Q: How does a small binder grip a surface where histidines, charged side chains, exposed backbone and oily patches lie side by side? That is the problem posed by this DinB-like domain-containing protein from Paenibacillaceae.

The target: MSSIVEFEKLLYEIPKVINRIEDHEFMNKVSANKWSKQEILGHLCDSAVNNHSRFVRIILTDEPVSIDGYKQNEWIRIHDYQNNYSKSDLLALWIQLNKQILNVLRNASELDFNKQCILSDKRRVTLRWLFDDYLSHMLHHIKQIES

The starting minibinder, 76 residues long: MRKLTKADMKDIAYSLIYEADDDYDEIEREAIEEHGFTKAQAARFKDFLKENSKLDQESLRLSIDSLVERLGEDDQ

The predicted pose of the binder on its target:
């Protein structure tokens, strides 16, 4: 199954997974030091925003793009997904952000997928690798939400 | 006793990186007591975090394959 087909499947299936979880469980914040399920979904929105920008930048240029990380806990703190969003509004945001990414990647050529970026550890990887990493990270956090 | 696979170590490291605000000694203890790292593996993980203390959590996660290779080295 291609990564695009897998992404399409995930975009269809993940909202069902999240909607089956009761809101009180989803919003439950056990400790200040651990993300709630709501905050994990917010983190997936942050991942979408950052990676959308990276994918577009890689496609735009012929030279390898340097990828900087971001301070994920600070992004959660600044957005305050726990208190500023309902589950349903945050899920709607996640869906739209990922539909935007899907449109970008469906329009990308095979040449685009072979364009390179430079990770913080100086490895050169392709857009294809970065997209696969994006999906792997998403699946990791969906497993957390389901547990 | 079964050894942790590279995949197991990667999943564990993912989880522990999101606790980057915690004390490095606490992360080392948790790696051993809750996740089954050997003392050597936990020490190498702690050293990795210290070596990269200026990096954000995503940069650490993106470097995780390098960490997993180091955790699998036998230098006992």
């Amino acid at each position: 199954m291609s990564s695009i087909v897998e992404f399409e499947k995930l975009l269809y299936e993940i909202p069902k997974v999240i909607n089956r979880i009761e809101d009180h469980e989803f919003m439950n914040k056990v400790s200040a030091n651990k993300w709630s399920k709501q905050e994990i979904l917010g983190h997936l929105c942050d991942s979408a925003v950052n990676n959308h920008s990276r994918f577009v930048r890689i496609i735009l240029t012929d030279e390898p793009v340097s990828i900087d990380g971001y301070k994920q806990n600070e992004w959660i703190r600044i957005h305050d997904y726990q208190n500023n969003y309902s589950k349903s509004d945050l899920l709607a945001l996640w869906i739209q952000l990922n539909k935007q990414i899907l449109n970008v990647l469906r329009n990308a050529s095979e040449l685009d997928f072979n364009k390179q970026c430079i990770l913080s550890d100086k490895r050169r990887v392709t857009l294809r690798w970065l997209f696969d990493d994006y999906l792997s990270h998403m699946l990791h956090h969906i497993k957390q939400i389901e547990s | 006793m079964r050894k942790l696979t590279k995949a197991d170590m990667k999943d564990i490291a993912y989880s522990l990186i999101y606790e980057a605000d915690d004390d490095y000694d606490e992360i080392e203890r948790e790696a051993i007591e809750e996740h089954g790292f050997t003392k050597a593996q936990a020490a190498r993980f702690k050293d990795f975090l210290k070596e990269n203390s200026k990096l954000d959590q995503e940069s650490l996660r993106l470097s995780i394959d390098s960490l997993v290779e180091r955790l699998g080295e036998d230098d006992q």

A: Polar groups that give up water need new partners, and nonpolar groups need a close fit. All structures and binding effects here come from computation, not measurement. Each candidate edits the incumbent, the best binder so far, and is compared with it.

Q: The first candidate is Y18E+H35Y+E58D. Loop residue Tyr18 lies against target Trp35, His43, Gln72 and His141, hydrogen-bonding to His43 and His137. His35, in helix 2, has no steady partner. Glu58, in helix 4, forms a salt bridge with target Arg54 and rests on Gly69, Tyr70 and Gln72. What happens?

A: Predicted binding is stronger, and this becomes the incumbent. Glu18 still touches target Trp35 and hydrogen-bonds to Gln144 and, through its backbone, Asn73. Tyr35 grazes target Lys34. Asp58 keeps the old contacts and adds a backbone-to-backbone hydrogen bond with target Tyr70. The shorter acid may draw the chains closer, but no single edit can take the credit.

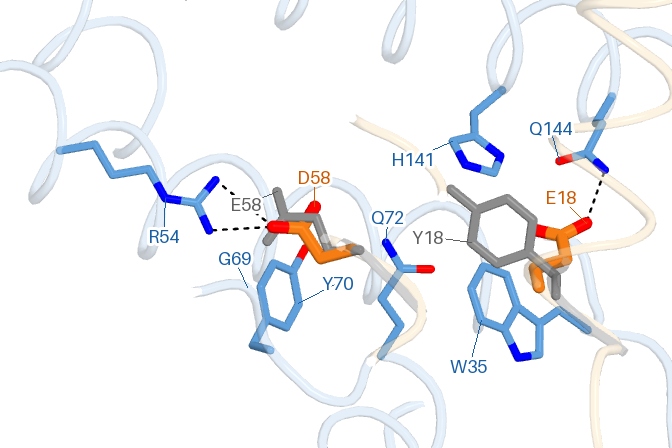
Y18E and E58D near target Trp35, Arg54, Tyr70 and Gln144, with old side chains gray, new ones orange and target residues blue. These views use one predicted model apiece and draw its polar contacts as dashes; the description keeps to bonds found in a majority of the models.

Q: Loop residue Asp56 lies along target Gly69, Tyr70 and Lys71, hydrogen-bonding to Tyr70's backbone. What does D56Y do?

A: It is predicted to weaken binding greatly. No reliable pose emerges. A bulky ring probably cannot replace a short polar group nestled against backbone.

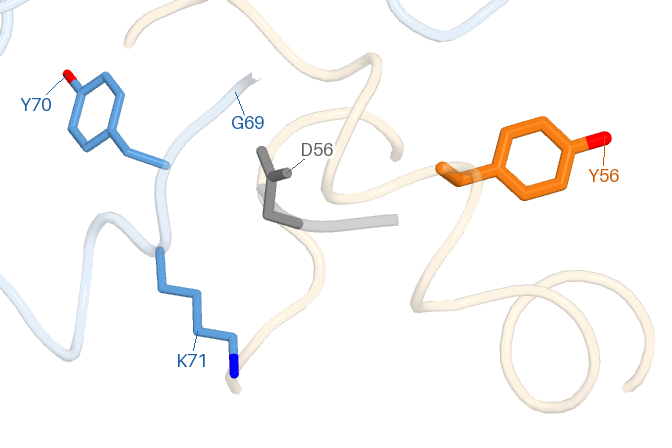
D56Y, overlaid on the earlier pose, beside target Gly69, Tyr70 and Lys71.

Q: And D58F, at the aspartate that meets target Arg54 and the Tyr70 loop?

A: Predicted binding is weaker. The pose shifts, with Phe58 against target Arg54, Ile67, Leu119, Trp129, Leu130 and Asp133, and binder Asp11 loses its links to target His140 and Lys143. The new nonpolar contact apparently does not repay the lost polar ones.

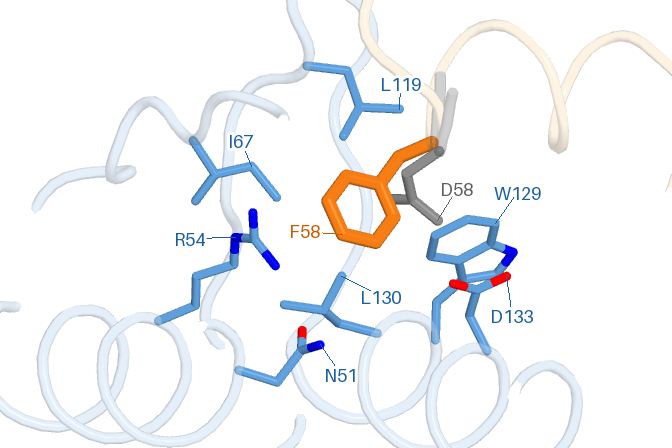
D58F near target Arg54, Ile67, Leu119 and Trp129, with the old binder overlaid on the new pose.

Q: Glu19, in a loop, has a salt bridge to target Lys34. How does E19I fare?

A: Predicted binding is about the same, and the incumbent stays. Ile19 only brushes target Asn33, so the bridge seems dispensable in this design.

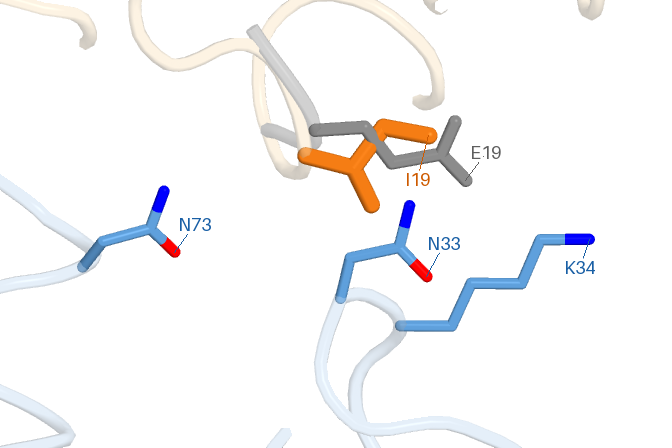
E19I beside target Asn33, Lys34 and Asn73.

Q: Y35T+D56N+D58N changes the tyrosine grazing target Lys34 and both aspartates along the Tyr70 loop. What follows?

A: Predicted binding is far weaker, and the binder's placement is uncertain. Asparagine roughly keeps aspartate's shape, so lost charge is a plausible cause, though Thr35 may contribute.

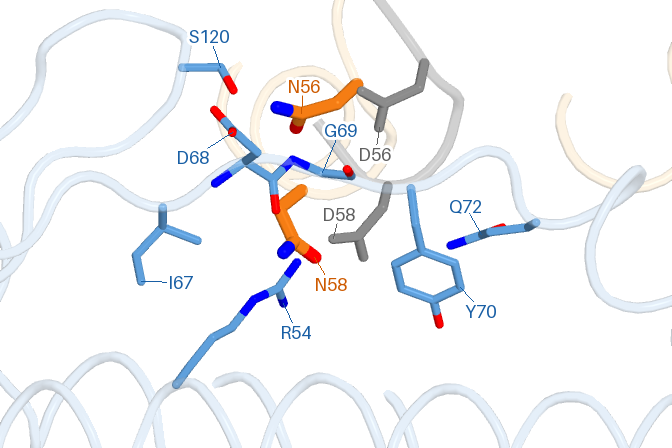
D56N and D58N, overlaid on the earlier pose, near target Arg54, Gly69 and Tyr70.

Q: Next is D11L+L55W+D58Y. Asp11, in helix 1, hydrogen-bonds to target His140 and pairs with Lys143. Loop residue Leu55 skims target Ser120, and Asp58 holds target Arg54.

A: Together they are predicted to weaken binding sharply, leaving no dependable pose. Removing acids and adding bulk could both hurt, and their effects cannot be separated.

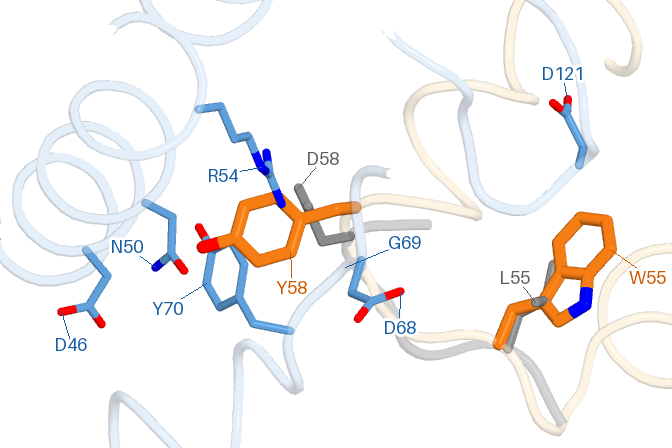
D58Y and L55W, overlaid on the earlier pose, near target Arg54, Tyr70 and Asp121.

Q: What about E18L+D58K+R61Y? Glu18 meets target Trp35, Asn73 and Gln144, and Asp58 meets Arg54. Arg61, in helix 4, pairs with target Asp133 and leans on His137, close to the like-charged Arg54.

A: Predicted binding is much weaker, with no trustworthy arrangement of the chains. Lys58 would presumably repel target Arg54, but the other edits also remove polar partners.

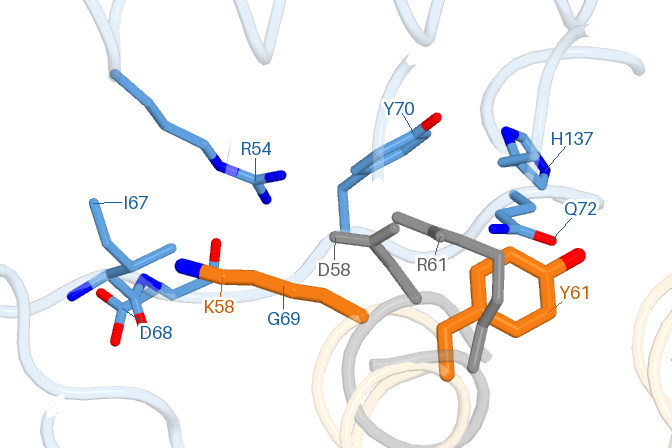
D58K and R61Y, overlaid on the earlier pose, near target Arg54, Tyr70 and His137.

Q: Consider Y35F+D56S+L62F. Tyr35 grazes target Lys34, and Asp56 bonds to Tyr70's backbone. Leu62, in helix 4, touches target Trp129 and hydrogen-bonds through its backbone to Arg123.

A: This candidate is predicted to weaken binding. Phe62 keeps the backbone bond and reaches target Ile67, Leu119, Trp129 and Leu130. Phe35 has no steady contact, however, and Ser56 loses target Lys71 and the bond to Tyr70. Those losses may outweigh the extra packing, though Phe62's own effect is unknown.

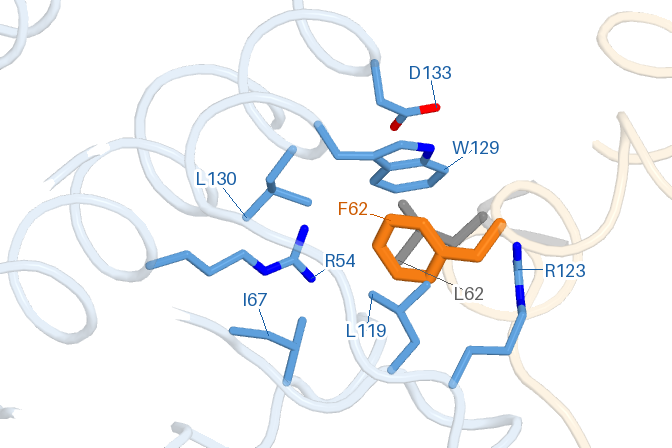
L62F among target Ile67, Leu119, Arg123, Trp129 and Leu130.

Q: How about L62E alone, at that same leucine beside target Trp129?

A: Predicted binding is far weaker, and no convincing pose is found. A carboxylate likely sits poorly beside an oily patch, especially with target Asp133 nearby.

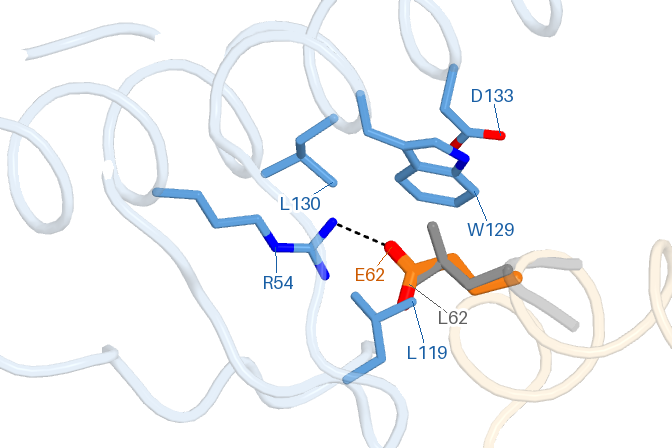
L62E near target Leu119, Trp129, Leu130 and Asp133.

Q: Tyr14, in helix 1, rests against target His137 and His140. What comes of Y14W?

A: The edit is predicted to strengthen binding and joins the incumbent. Trp14 keeps both histidines and extends to target Ser136, so the broader ring probably covers this helix face better. Binder Glu18 also gains hydrogen bonds to target His140 and His141.

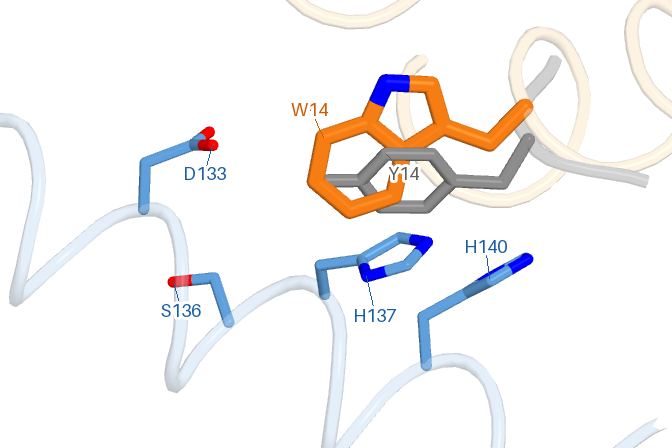
Y14W beside target Asp133, Ser136, His137 and His140.

Q: Loop residue Ala20 makes no lasting contact with the target. What about A20P?

A: Predicted binding is stronger, so Pro20 is carried forward. It nestles against target Ala32, Asn33, Lys34 and Trp35, while binder Glu18 trades hydrogen bonds with target His140 and Gln144 for ones with Gln72 and His137. Proline may both supply a contact surface and stiffen the loop.

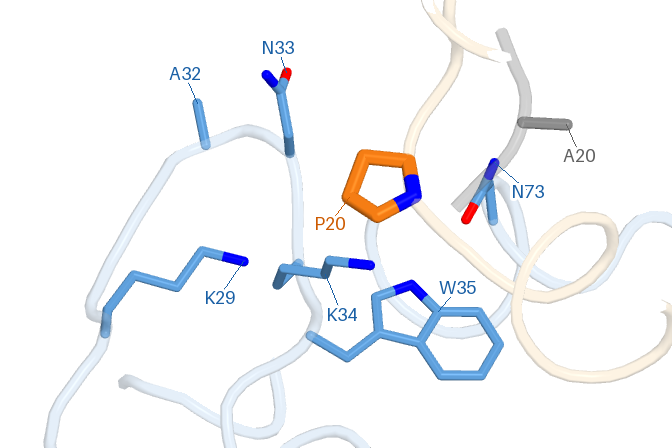
A20P near target Ala32, Asn33, Lys34 and Trp35, with the old binder overlaid on the new pose.

Q: Then comes D22E+E30N+D58S. Loop residue Asp22 brushes target Asn33, Glu30 in helix 2 pairs with Lys34, and Asp58 pairs with Arg54.

A: These are predicted to weaken binding substantially. Glu22 still brushes target Asn33, Asn30 has no steady partner, and Ser58 instead touches target Trp129 and hydrogen-bonds to Asp133. The lost salt bridges are likely culprits, though no edit is isolated.

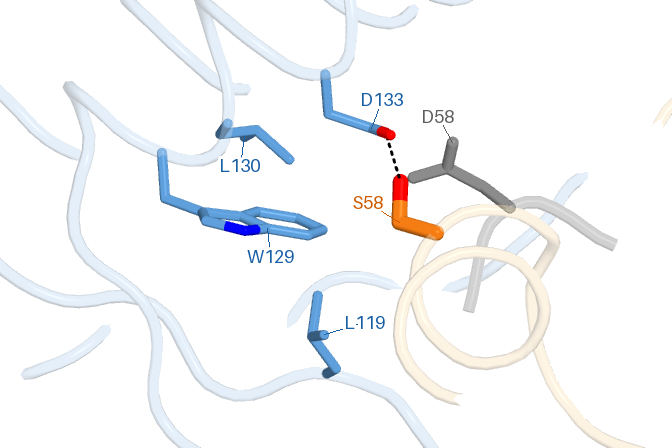
D58S near target Leu119, Trp129, Leu130 and Asp133, with the old binder overlaid on the new pose.

Q: Leu71, in helix 4, has no regular contact with the target. What does L71E do?

A: Predicted binding is essentially unchanged, and the incumbent stands. Glu71 also finds no partner, as expected away from the interface, though some contacts shuffle around binder Glu18.

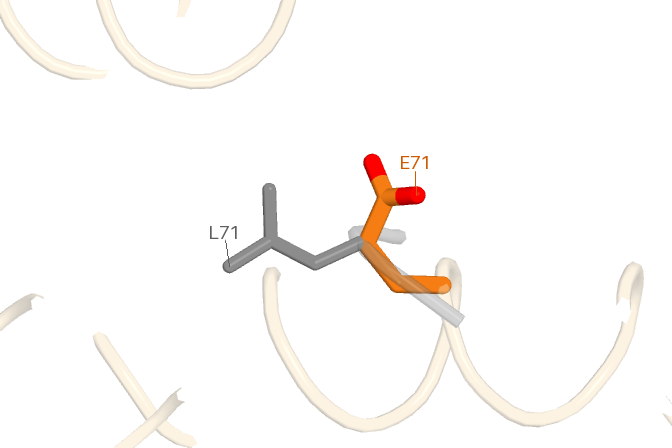
L71E, with the old binder overlaid on the new pose and no target residue close enough to draw.

Q: Glu19 now pairs with target Lys34 and bonds through its backbone to Asn73. What about E19T?

A: Predicted binding is much weaker. Thr19 merely rests against target Lys34, and binder Glu18 loses its hold on Gln72 and its packing against His137. Isoleucine also gave up the salt bridge and was tolerated, so that loss alone is a poor explanation. The loop may be less forgiving with Pro20 present, but the contacts do not settle it.

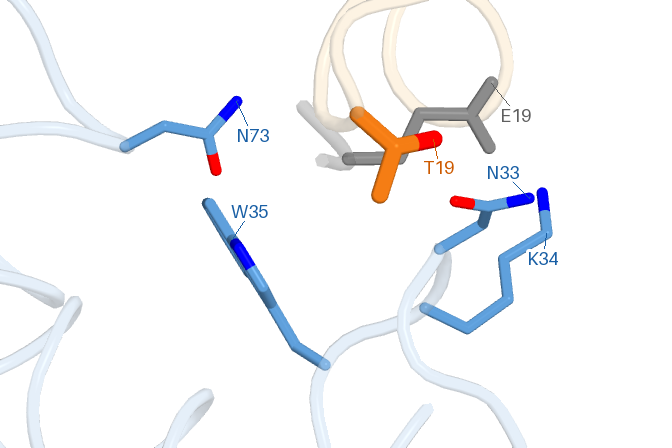
E19T beside target Asn33, Lys34, Trp35 and Asn73.

Q: And D11R, at the aspartate linked to target His140 and Lys143?

A: It is predicted to weaken binding severely. Arg11 loses both links and puts positive charge near target Lys143, probably turning attraction into repulsion. Binder Glu18, Pro20 and Tyr35 lose contacts too.

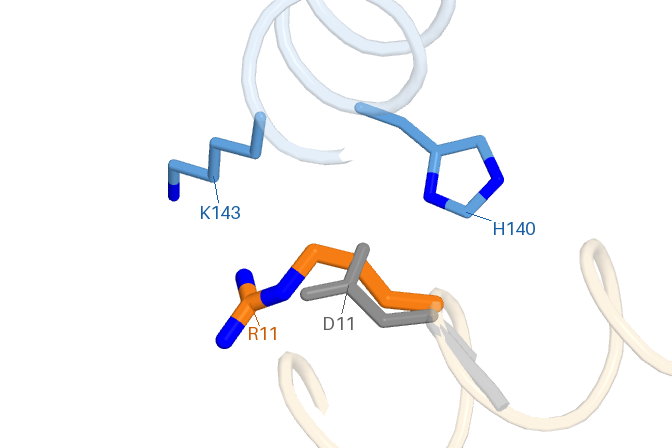
D11R beside target His140 and Lys143.

Q: What does D22Q do, where Asp22 lightly touches target Asn33?

A: Predicted binding is weaker. Gln22 has no steady contact, and binder Glu18 no longer lies against target His141. Such small changes do not clearly explain the result.

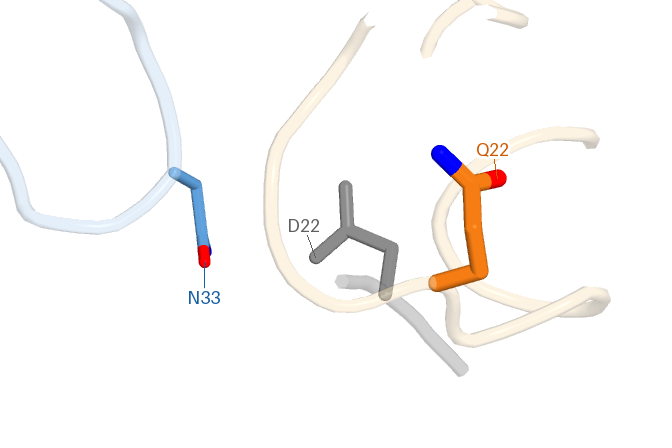
D22Q near target Asn33.

Q: Which design is best overall?

A: The one carrying Y14W+Y18E+A20P+H35Y+E58D. Its predicted binding is far stronger than the starting design's, and its interface is modelled with confidence.

Its sequence: MRKLTKADMKDIAWSLIEEPDDDYDEIEREAIEEYGFTKAQAARFKDFLKENSKLDQDSLRLSIDSLVERLGEDDQ

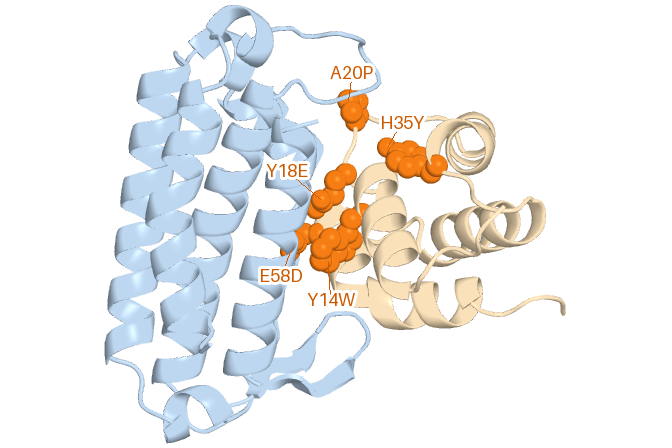
The final complex, with the target pale blue, the binder pale orange and side chains that differ from the start as orange spheres.

Q: So what does this target want from a binder?

A: The predictions favor well-placed acids, with snug rings at selected spots. Binder Asp11 faces target His140 and Lys143, while Asp56 and Asp58 fit along the Tyr70 loop, with Asp58 also meeting Arg54. Trp14 supplies a broad aromatic face for target His137 and His140, and Pro20 a compact ring for the Ala32 to Trp35 loop.

Binder Glu18 hydrogen-bonds among target Gln72 and the histidines, and Arg61 pairs with target Asp133, though neither is tested alone. Binder position 62, beside a nonpolar patch, appears best left as leucine, and Glu19 and Asp22 are safest kept.

The predictions disfavor positive charge at binder position 11, bulky aromatics at 56 or 58, an acid at 62 and threonine at 19. They also warn against buying extra oily contact at the cost of the polar links that seem to set the pose.